# A nanobody against a Microviridae nonstructural protein

One isoleucine, on a strand of the target, lies where two loops of the starting binder converge, each resting an aromatic ring against it. The target is a nonstructural protein from an unclassified member of the Microviridae, possibly a single domain of it, and the binder is a nanobody of 122 residues. Every structure and binding effect described here is computed, not measured.

Target sequence: MIYKIYSIFDAKVEAYLAPIFLRSHGEAIRSFEGAALDEKSQFHRNAEDYTLFHLGEFDDSTALFQMEMIPVPLAKAHEVLARQASAA

Starting nanobody: QVQLQESGGGLVQAGDSLRLSCTTSGSTFRIYATGWFRQAPGEEREFGASITRDGITEYADSVKGRFTISRDNAKNTVYLQMNSLKAEDTAVYYCAALRGFSTSKEEAYDYWGQGTQVTVSS

Structure prediction before any mutation:
Amino acid sequence: MIYKIYSIFDAKVEAYLAPIFLRSHGEAIRSFEGAALDEKSQFHRNAEDYTLFHLGEFDDSTALFQMEMIPVPLAKAHEVLARQASAA
Amino acid sequence: QVQLQESGGGLVQAGDSLRLSCTTSGSTFRIYATGWFRQAPGEEREFGASITRDGITEYADSVKGRFTISRDNAKNTVYLQMNSLKAEDTAVYYCAALRGFSTSKEEAYDYWGQGTQVTVSS
């Protein structure tokens, strides 16, 4: 099976969080949006610092990775919050 | 393909300490976080604490300062150290595993243990 690899960049510490493996960009974005909208999460409290990226793919049948040349941005936590405020 | 086994529950007195363990097995590479939830009789299940692969922890306000979540990657085990236990801590405690980012939201957790009973008598 092919898994897509995602991580969140933390601009304050200039590092990526531990990667996660999901099946689609849509799943990753929904999960990240849920975290950003959760008032108790760090992604809500410090939303200006966090960006979701796609990193590549992992095939669990071969153990091979196919990585992006550079991380591809998918969503920013502060933009998630801005969209919810506009929709209200 | 992921299995969670809780252990360490039991009957204790108010003010006592207890340590719960959650051991994971199977295809664990996809697990980003492990969380503890609890359900008291007649109540909905509520978030207790979580720890991510990065070591980032979160606690419900009701347990902050009394409970400590920690992880031993070599043993694939997450611990919940519960200090200064109160009668209101009586519940079934569930370990759960998360593949996404929403660590305090019950509906985001993909795999669940069977639960372990913690009873705090006064």

Numbering runs sequentially along each chain and follows no antibody scheme. Replacements are always in the binder, and each step is compared with the working design, the best one up to that point.

## The helical face and the neighbouring strands

In the first step, Glu58Asn/Ser102Asp, the predicted change in binding is negligible. Binder Ser102, in CDR3, hydrogen-bonds to the backbone of target Ser31 and Ala35, whereas aspartate rests against target Gly34 and Ala35, near the like charge of Asp38. In CDR2, Asn58 gains a hydrogen bond to the backbone of target Lys40, but binder Asp61 loses its salt bridge to that lysine. Gains and losses may cancel, and the pair is not kept.

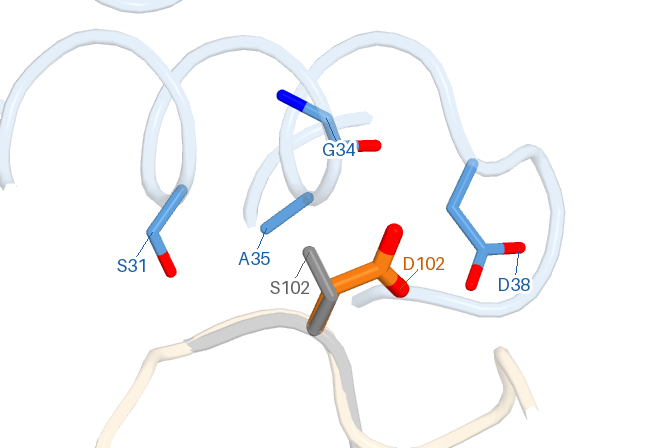
Ser102Asp, with the old side chain in gray, the new one in orange, and target Ser31, Gly34, Ala35 and Asp38 in blue. Throughout, dashed lines are the polar contacts of just the one model drawn; some don't hold up in repeat predictions, and the text doesn't count them.

Under Phe101Glu, predicted affinity falls sharply. The CDR3 phenylalanine sits among target Ile8, Ile20, Ser31, Phe32 and Leu52, and the variant has no reliable pose. A carboxylate is probably too costly to bury in this largely hydrophobic pocket.

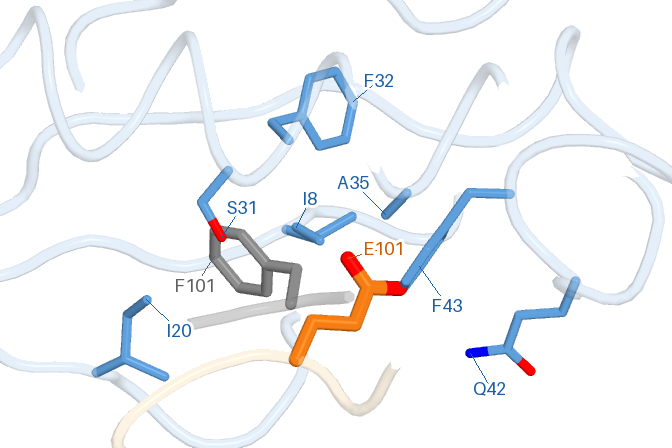
Phe101Glu laid onto the earlier pose, with target Ile8, Ile20, Phe32 and their neighbours.

Phe29Leu/Glu58Pro also pushes predicted binding far downward, leaving the pose uncertain. Binder Phe29, in CDR1, lies against an aromatic patch of target Tyr3, Phe21 and Phe58, while binder Glu58 only grazes the target. Leucine may cover the patch poorly, or proline may distort CDR2; this step cannot separate the two.

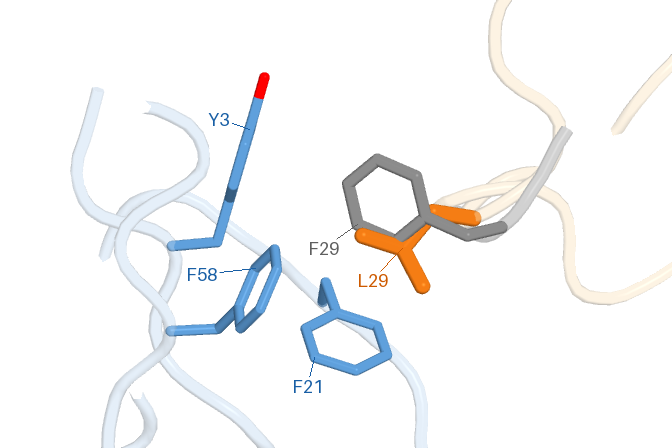
Phe29Leu with target Tyr3, Phe21 and Phe58.

The predicted effect of Ser104Glu is weaker binding. The CDR3 serine hydrogen-bonds to target Asp38, and glutamate would bring a negative charge toward that acid. Repulsion is plausible, although the variant cannot be placed with confidence.

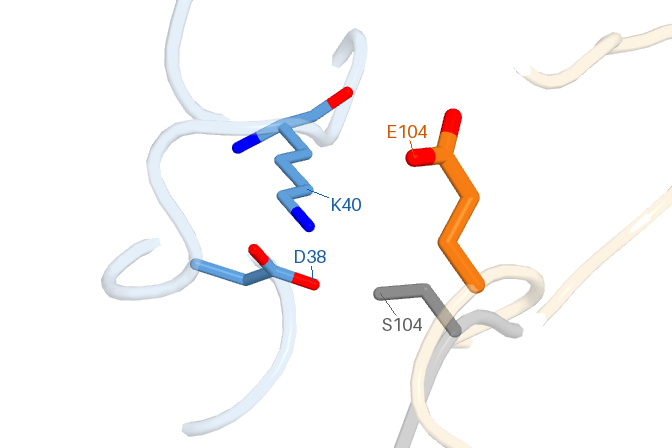
Ser104Glu with target Asp38 and Lys40.

For Asp54Gly, the predicted change is a decrease in binding. The CDR2 aspartate lies against target Leu17 and Ala18 and hydrogen-bonds to the Ala18 backbone. Glycine merely brushes Ala18, so the loss of this attachment probably explains the decline. The starting nanobody remains the working design.

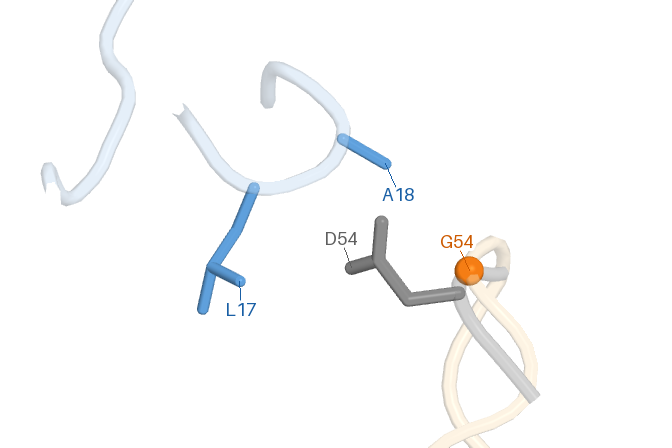
Asp54Gly with target Leu17 and Ala18.

## Around the aromatic patch and target Leu22

Under Arg30Ile/Glu58Gln, predicted affinity rises. Isoleucine keeps the contact of binder Arg30 with target Tyr3 while removing a positive charge close to target Arg23, and Gln58 remains peripheral. Binder Arg99, in CDR3, now meets target Leu22 and forms a salt bridge with Glu27. Relief of repulsion may contribute, but neither replacement is tested alone. Both enter the working design.

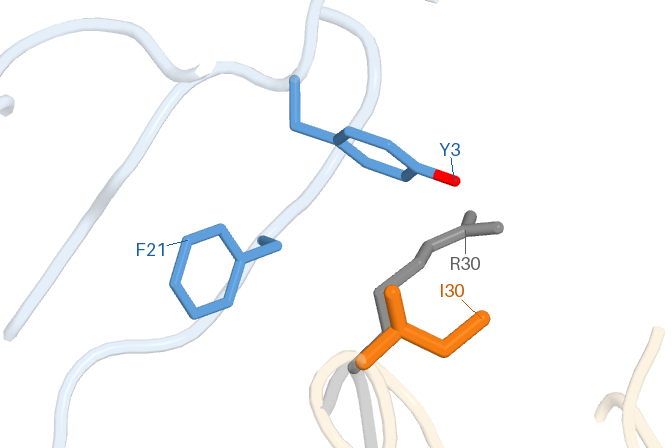
Arg30Ile with target Tyr3 and Phe21.

Phe29Leu/Asp54Ser drives predicted binding steeply downward, and no dependable pose emerges. The pair alters both the ring on the target's aromatic patch and the side chain bonded to target Ala18. Leu29 has now appeared in two poor variants, which casts suspicion on it without isolating it.

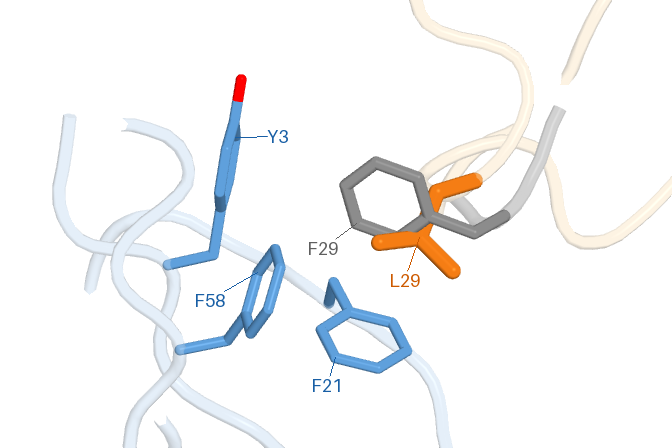
Phe29Leu with target Tyr3, Phe21 and Phe58.

With Arg99Lys, binding is expected to become neither stronger nor weaker. Lysine only skims target Leu22 and Glu27, without the salt bridge, yet retains a positive charge in the vicinity. The exact geometry of the bridge therefore seems dispensable. Arginine stays in the working design.

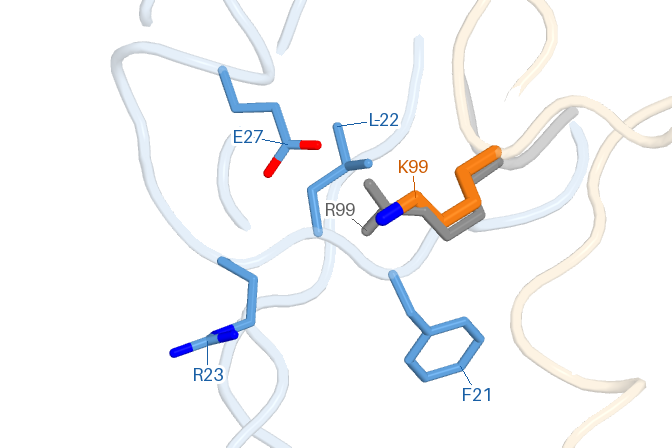
Arg99Lys with target Phe21, Leu22, Arg23 and Glu27.

## The hydrophobic pocket and its rim

The predicted change for Asp54Asn/Phe101Ser is a large loss of binding. Serine is too small and polar to fill the pocket as binder Phe101 does, and asparagine removes the charge beside target Ala18. An emptied pocket is the more natural explanation, but the replacements come together and the pose is unresolved.

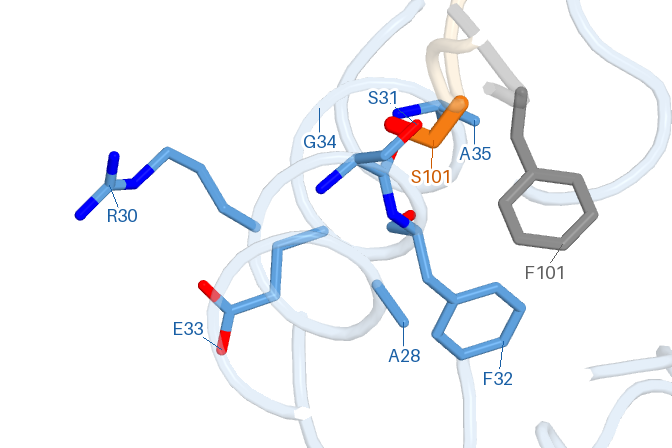
Phe101Ser laid onto the earlier pose, with target Ala28, Ser31, Phe32 and their neighbours.

Under Phe101Trp, modelled affinity moves upward. Tryptophan keeps the contacts of phenylalanine, including the backbone hydrogen bond to target Ser31, and also reaches target Tyr6, Ser7, Ala28 and Phe43. The pocket apparently has room that the larger ring fills. Trp101 is carried forward.

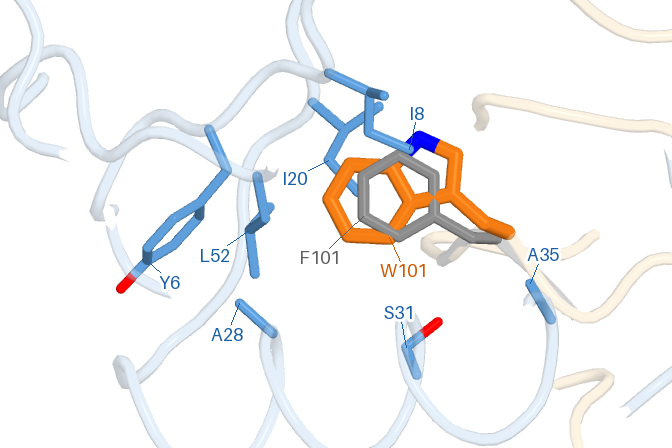
Phe101Trp with target Tyr6, Ile8, Ile20, Ala28 and Leu52.

Ser102Glu raises predicted binding further and joins the working design. The hydrogen bonds of serine give way to packing along target Ser31, Gly34 and Ala35, while binder Trp101 loses touch with target Ser7. Unlike the earlier aspartate, glutamate shows no close approach to target Asp38. Its extra length may let it cover the helix while holding its charge clear, although aspartate was tried only in a pair and on a different background.

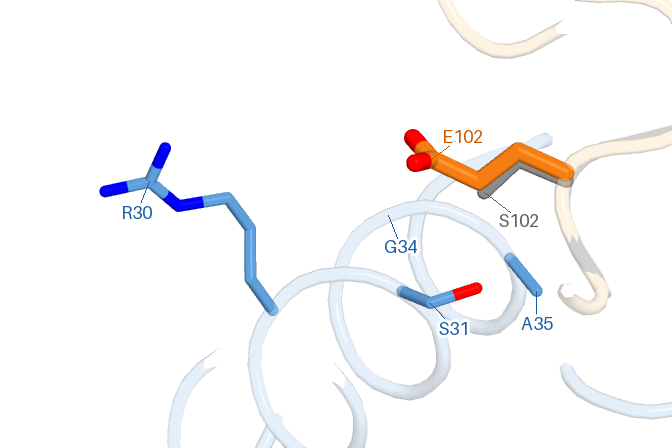
Ser102Glu with target Arg30, Ser31, Gly34 and Ala35.

The computed effect of Arg99Leu is much weaker binding. Leucine gives up the salt bridge to target Glu27 and scarcely reaches Leu22. Binder Asp61 also loses its bridge to target Lys40, and a new hydrogen bond from binder Arg53 to the backbone of target Pro19 does not compensate. Since lysine is tolerated, a long, positive side chain seems to be what matters, despite the nearby target Arg23.

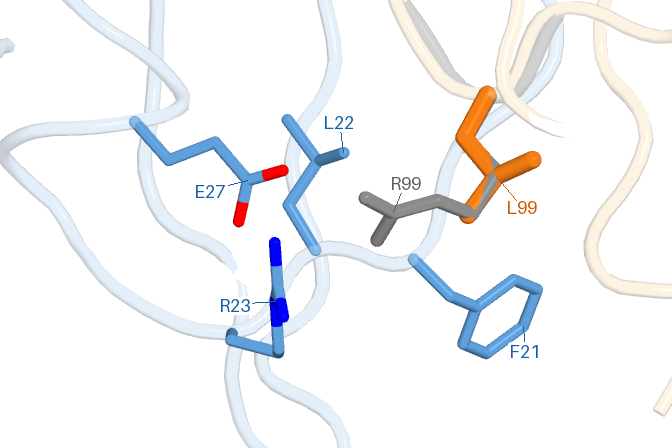
Arg99Leu with target Phe21, Leu22, Arg23 and Glu27.

## Target Ile20 and the surrounding loops

For Tyr32Asp, the predicted change is a steep decrease in binding. Aspartate still touches target Ile20, as the CDR1 tyrosine does, but binder Phe29 leaves target Phe58, and binder Asp54 loses target Leu17 and its hydrogen bond to Ala18. New contacts elsewhere, including a hydrogen bond from binder Thr103 to target Asp38, appear insufficient to offset this rearrangement.

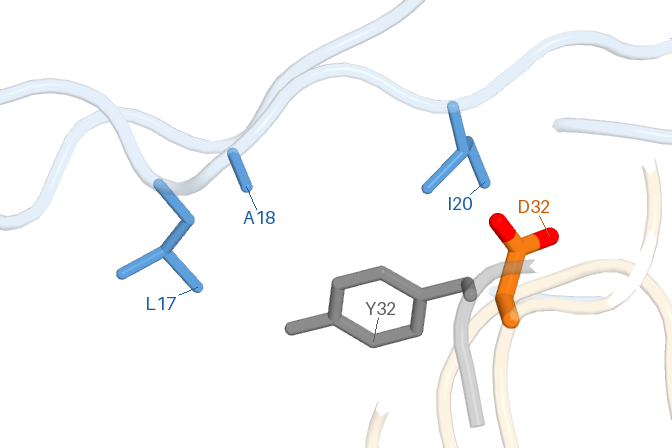
Tyr32Asp with target Leu17, Ala18 and Ile20.

Under Arg53Phe, predicted affinity drops a long way. The CDR2 arginine rests on target Ala18, which phenylalanine hardly reaches. Binder Asp54 also separates from target Leu17, and binder Ile56 from target Gln42, suggesting that the rigid ring unseats the loop.

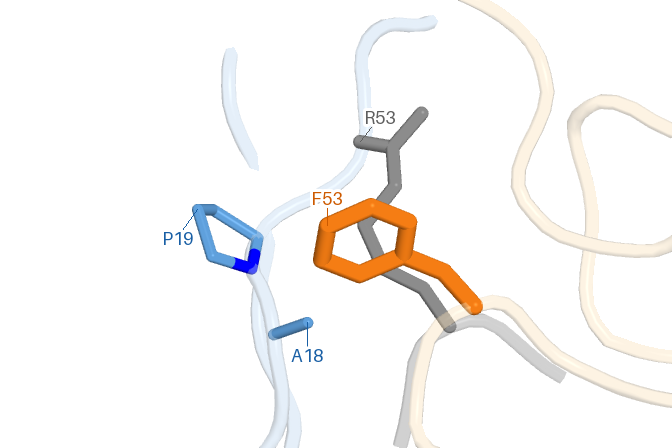
Arg53Phe with target Ala18 and Pro19.

Tyr32Phe pushes predicted binding far downward. Only a hydroxyl group is removed, and the ring still lies against target Ile20. The contacts do not explain the loss.

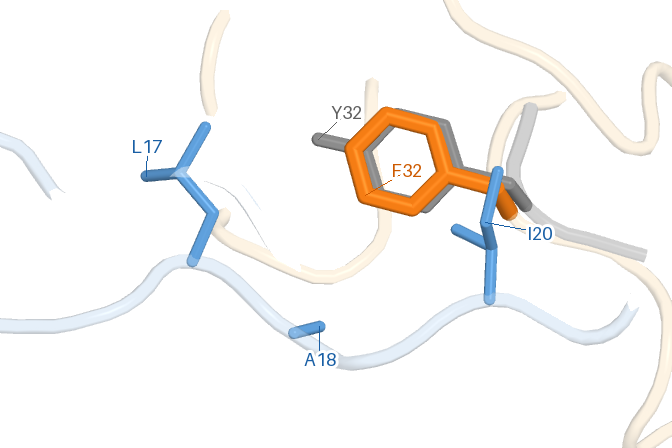
Tyr32Phe with target Leu17, Ala18 and Ile20.

With Tyr32Arg, binding is expected to become much weaker. Arginine also keeps the contact with target Ile20, but binder Asp54 detaches from target Leu17 and Ala18, and binder Asp110 comes near the like charge of target Glu27. Touching Ile20 is evidently not enough, and this position may need both the ring and the hydroxyl of tyrosine.

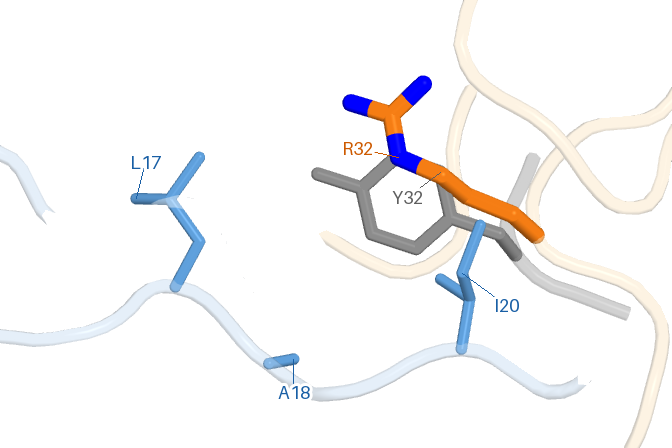
Tyr32Arg with target Leu17, Ala18 and Ile20.

For Ser104Asn, predicted binding is essentially unchanged. Asparagine preserves the hydrogen bond to target Asp38, and binder Gln58 gains one to the backbone of target Lys40. Together with the glutamate result, this suggests that a neutral hydrogen-bond donor suits the position. Serine is retained.

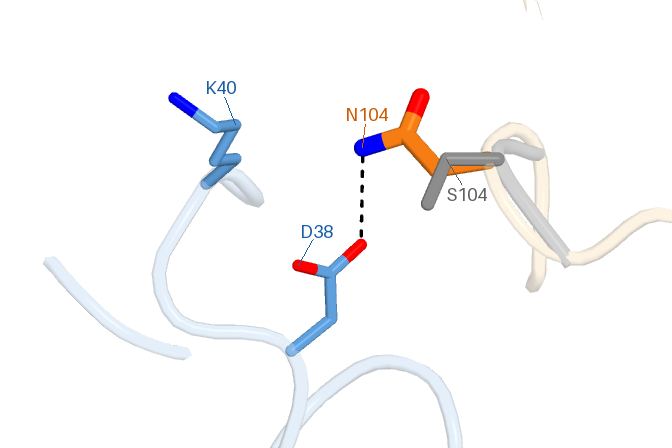
Ser104Asn with target Asp38 and Lys40.

## What the target asks of a binder

The best design overall carries Arg30Ile/Glu58Gln/Phe101Trp/Ser102Glu. It is predicted to bind far better than the starting nanobody, with a confidently modelled interface.

Final nanobody: QVQLQESGGGLVQAGDSLRLSCTTSGSTFIIYATGWFRQAPGEEREFGASITRDGITQYADSVKGRFTISRDNAKNTVYLQMNSLKAEDTAVYYCAALRGWETSKEEAYDYWGQGTQVTVSS

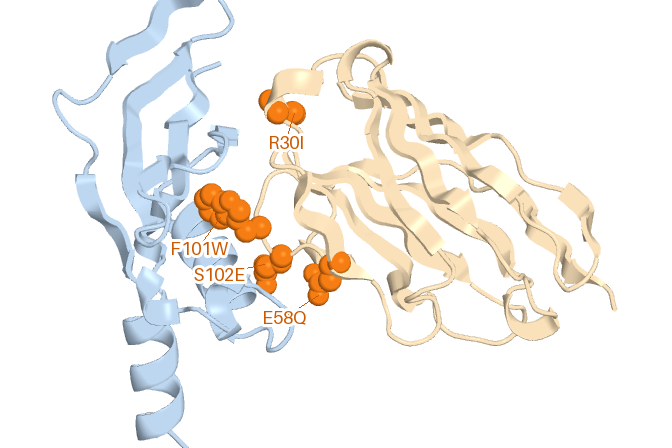
The whole final complex, with the target in pale blue, the binder in pale orange and the side chains that differ from the start as orange spheres.

The predictions favor a large aromatic side chain at binder position 101, with tryptophan the best of those tried, in the pocket lined by target Ile8, Ile20, Phe32 and Leu52. Beside it they favor glutamate at 102 along the helix, a positive side chain at 99 near target Glu27, and a neutral donor at 104 for target Asp38.

In the other binder loops, they favor keeping Tyr32 against target Ile20, and Arg53 and Asp54 against target Ala18. Phe29 on the aromatic patch, Ile30 beside it and Gln58 at the periphery are also preferred, although the evidence for these comes only from paired replacements.

The changes to avoid, according to the predictions, are a charged and probably a small polar residue in the pocket, an acid at binder position 104, leucine at 99, a ring at 53 and glycine at 54. The same holds for every tested substitute for binder Tyr32, even one as similar as phenylalanine.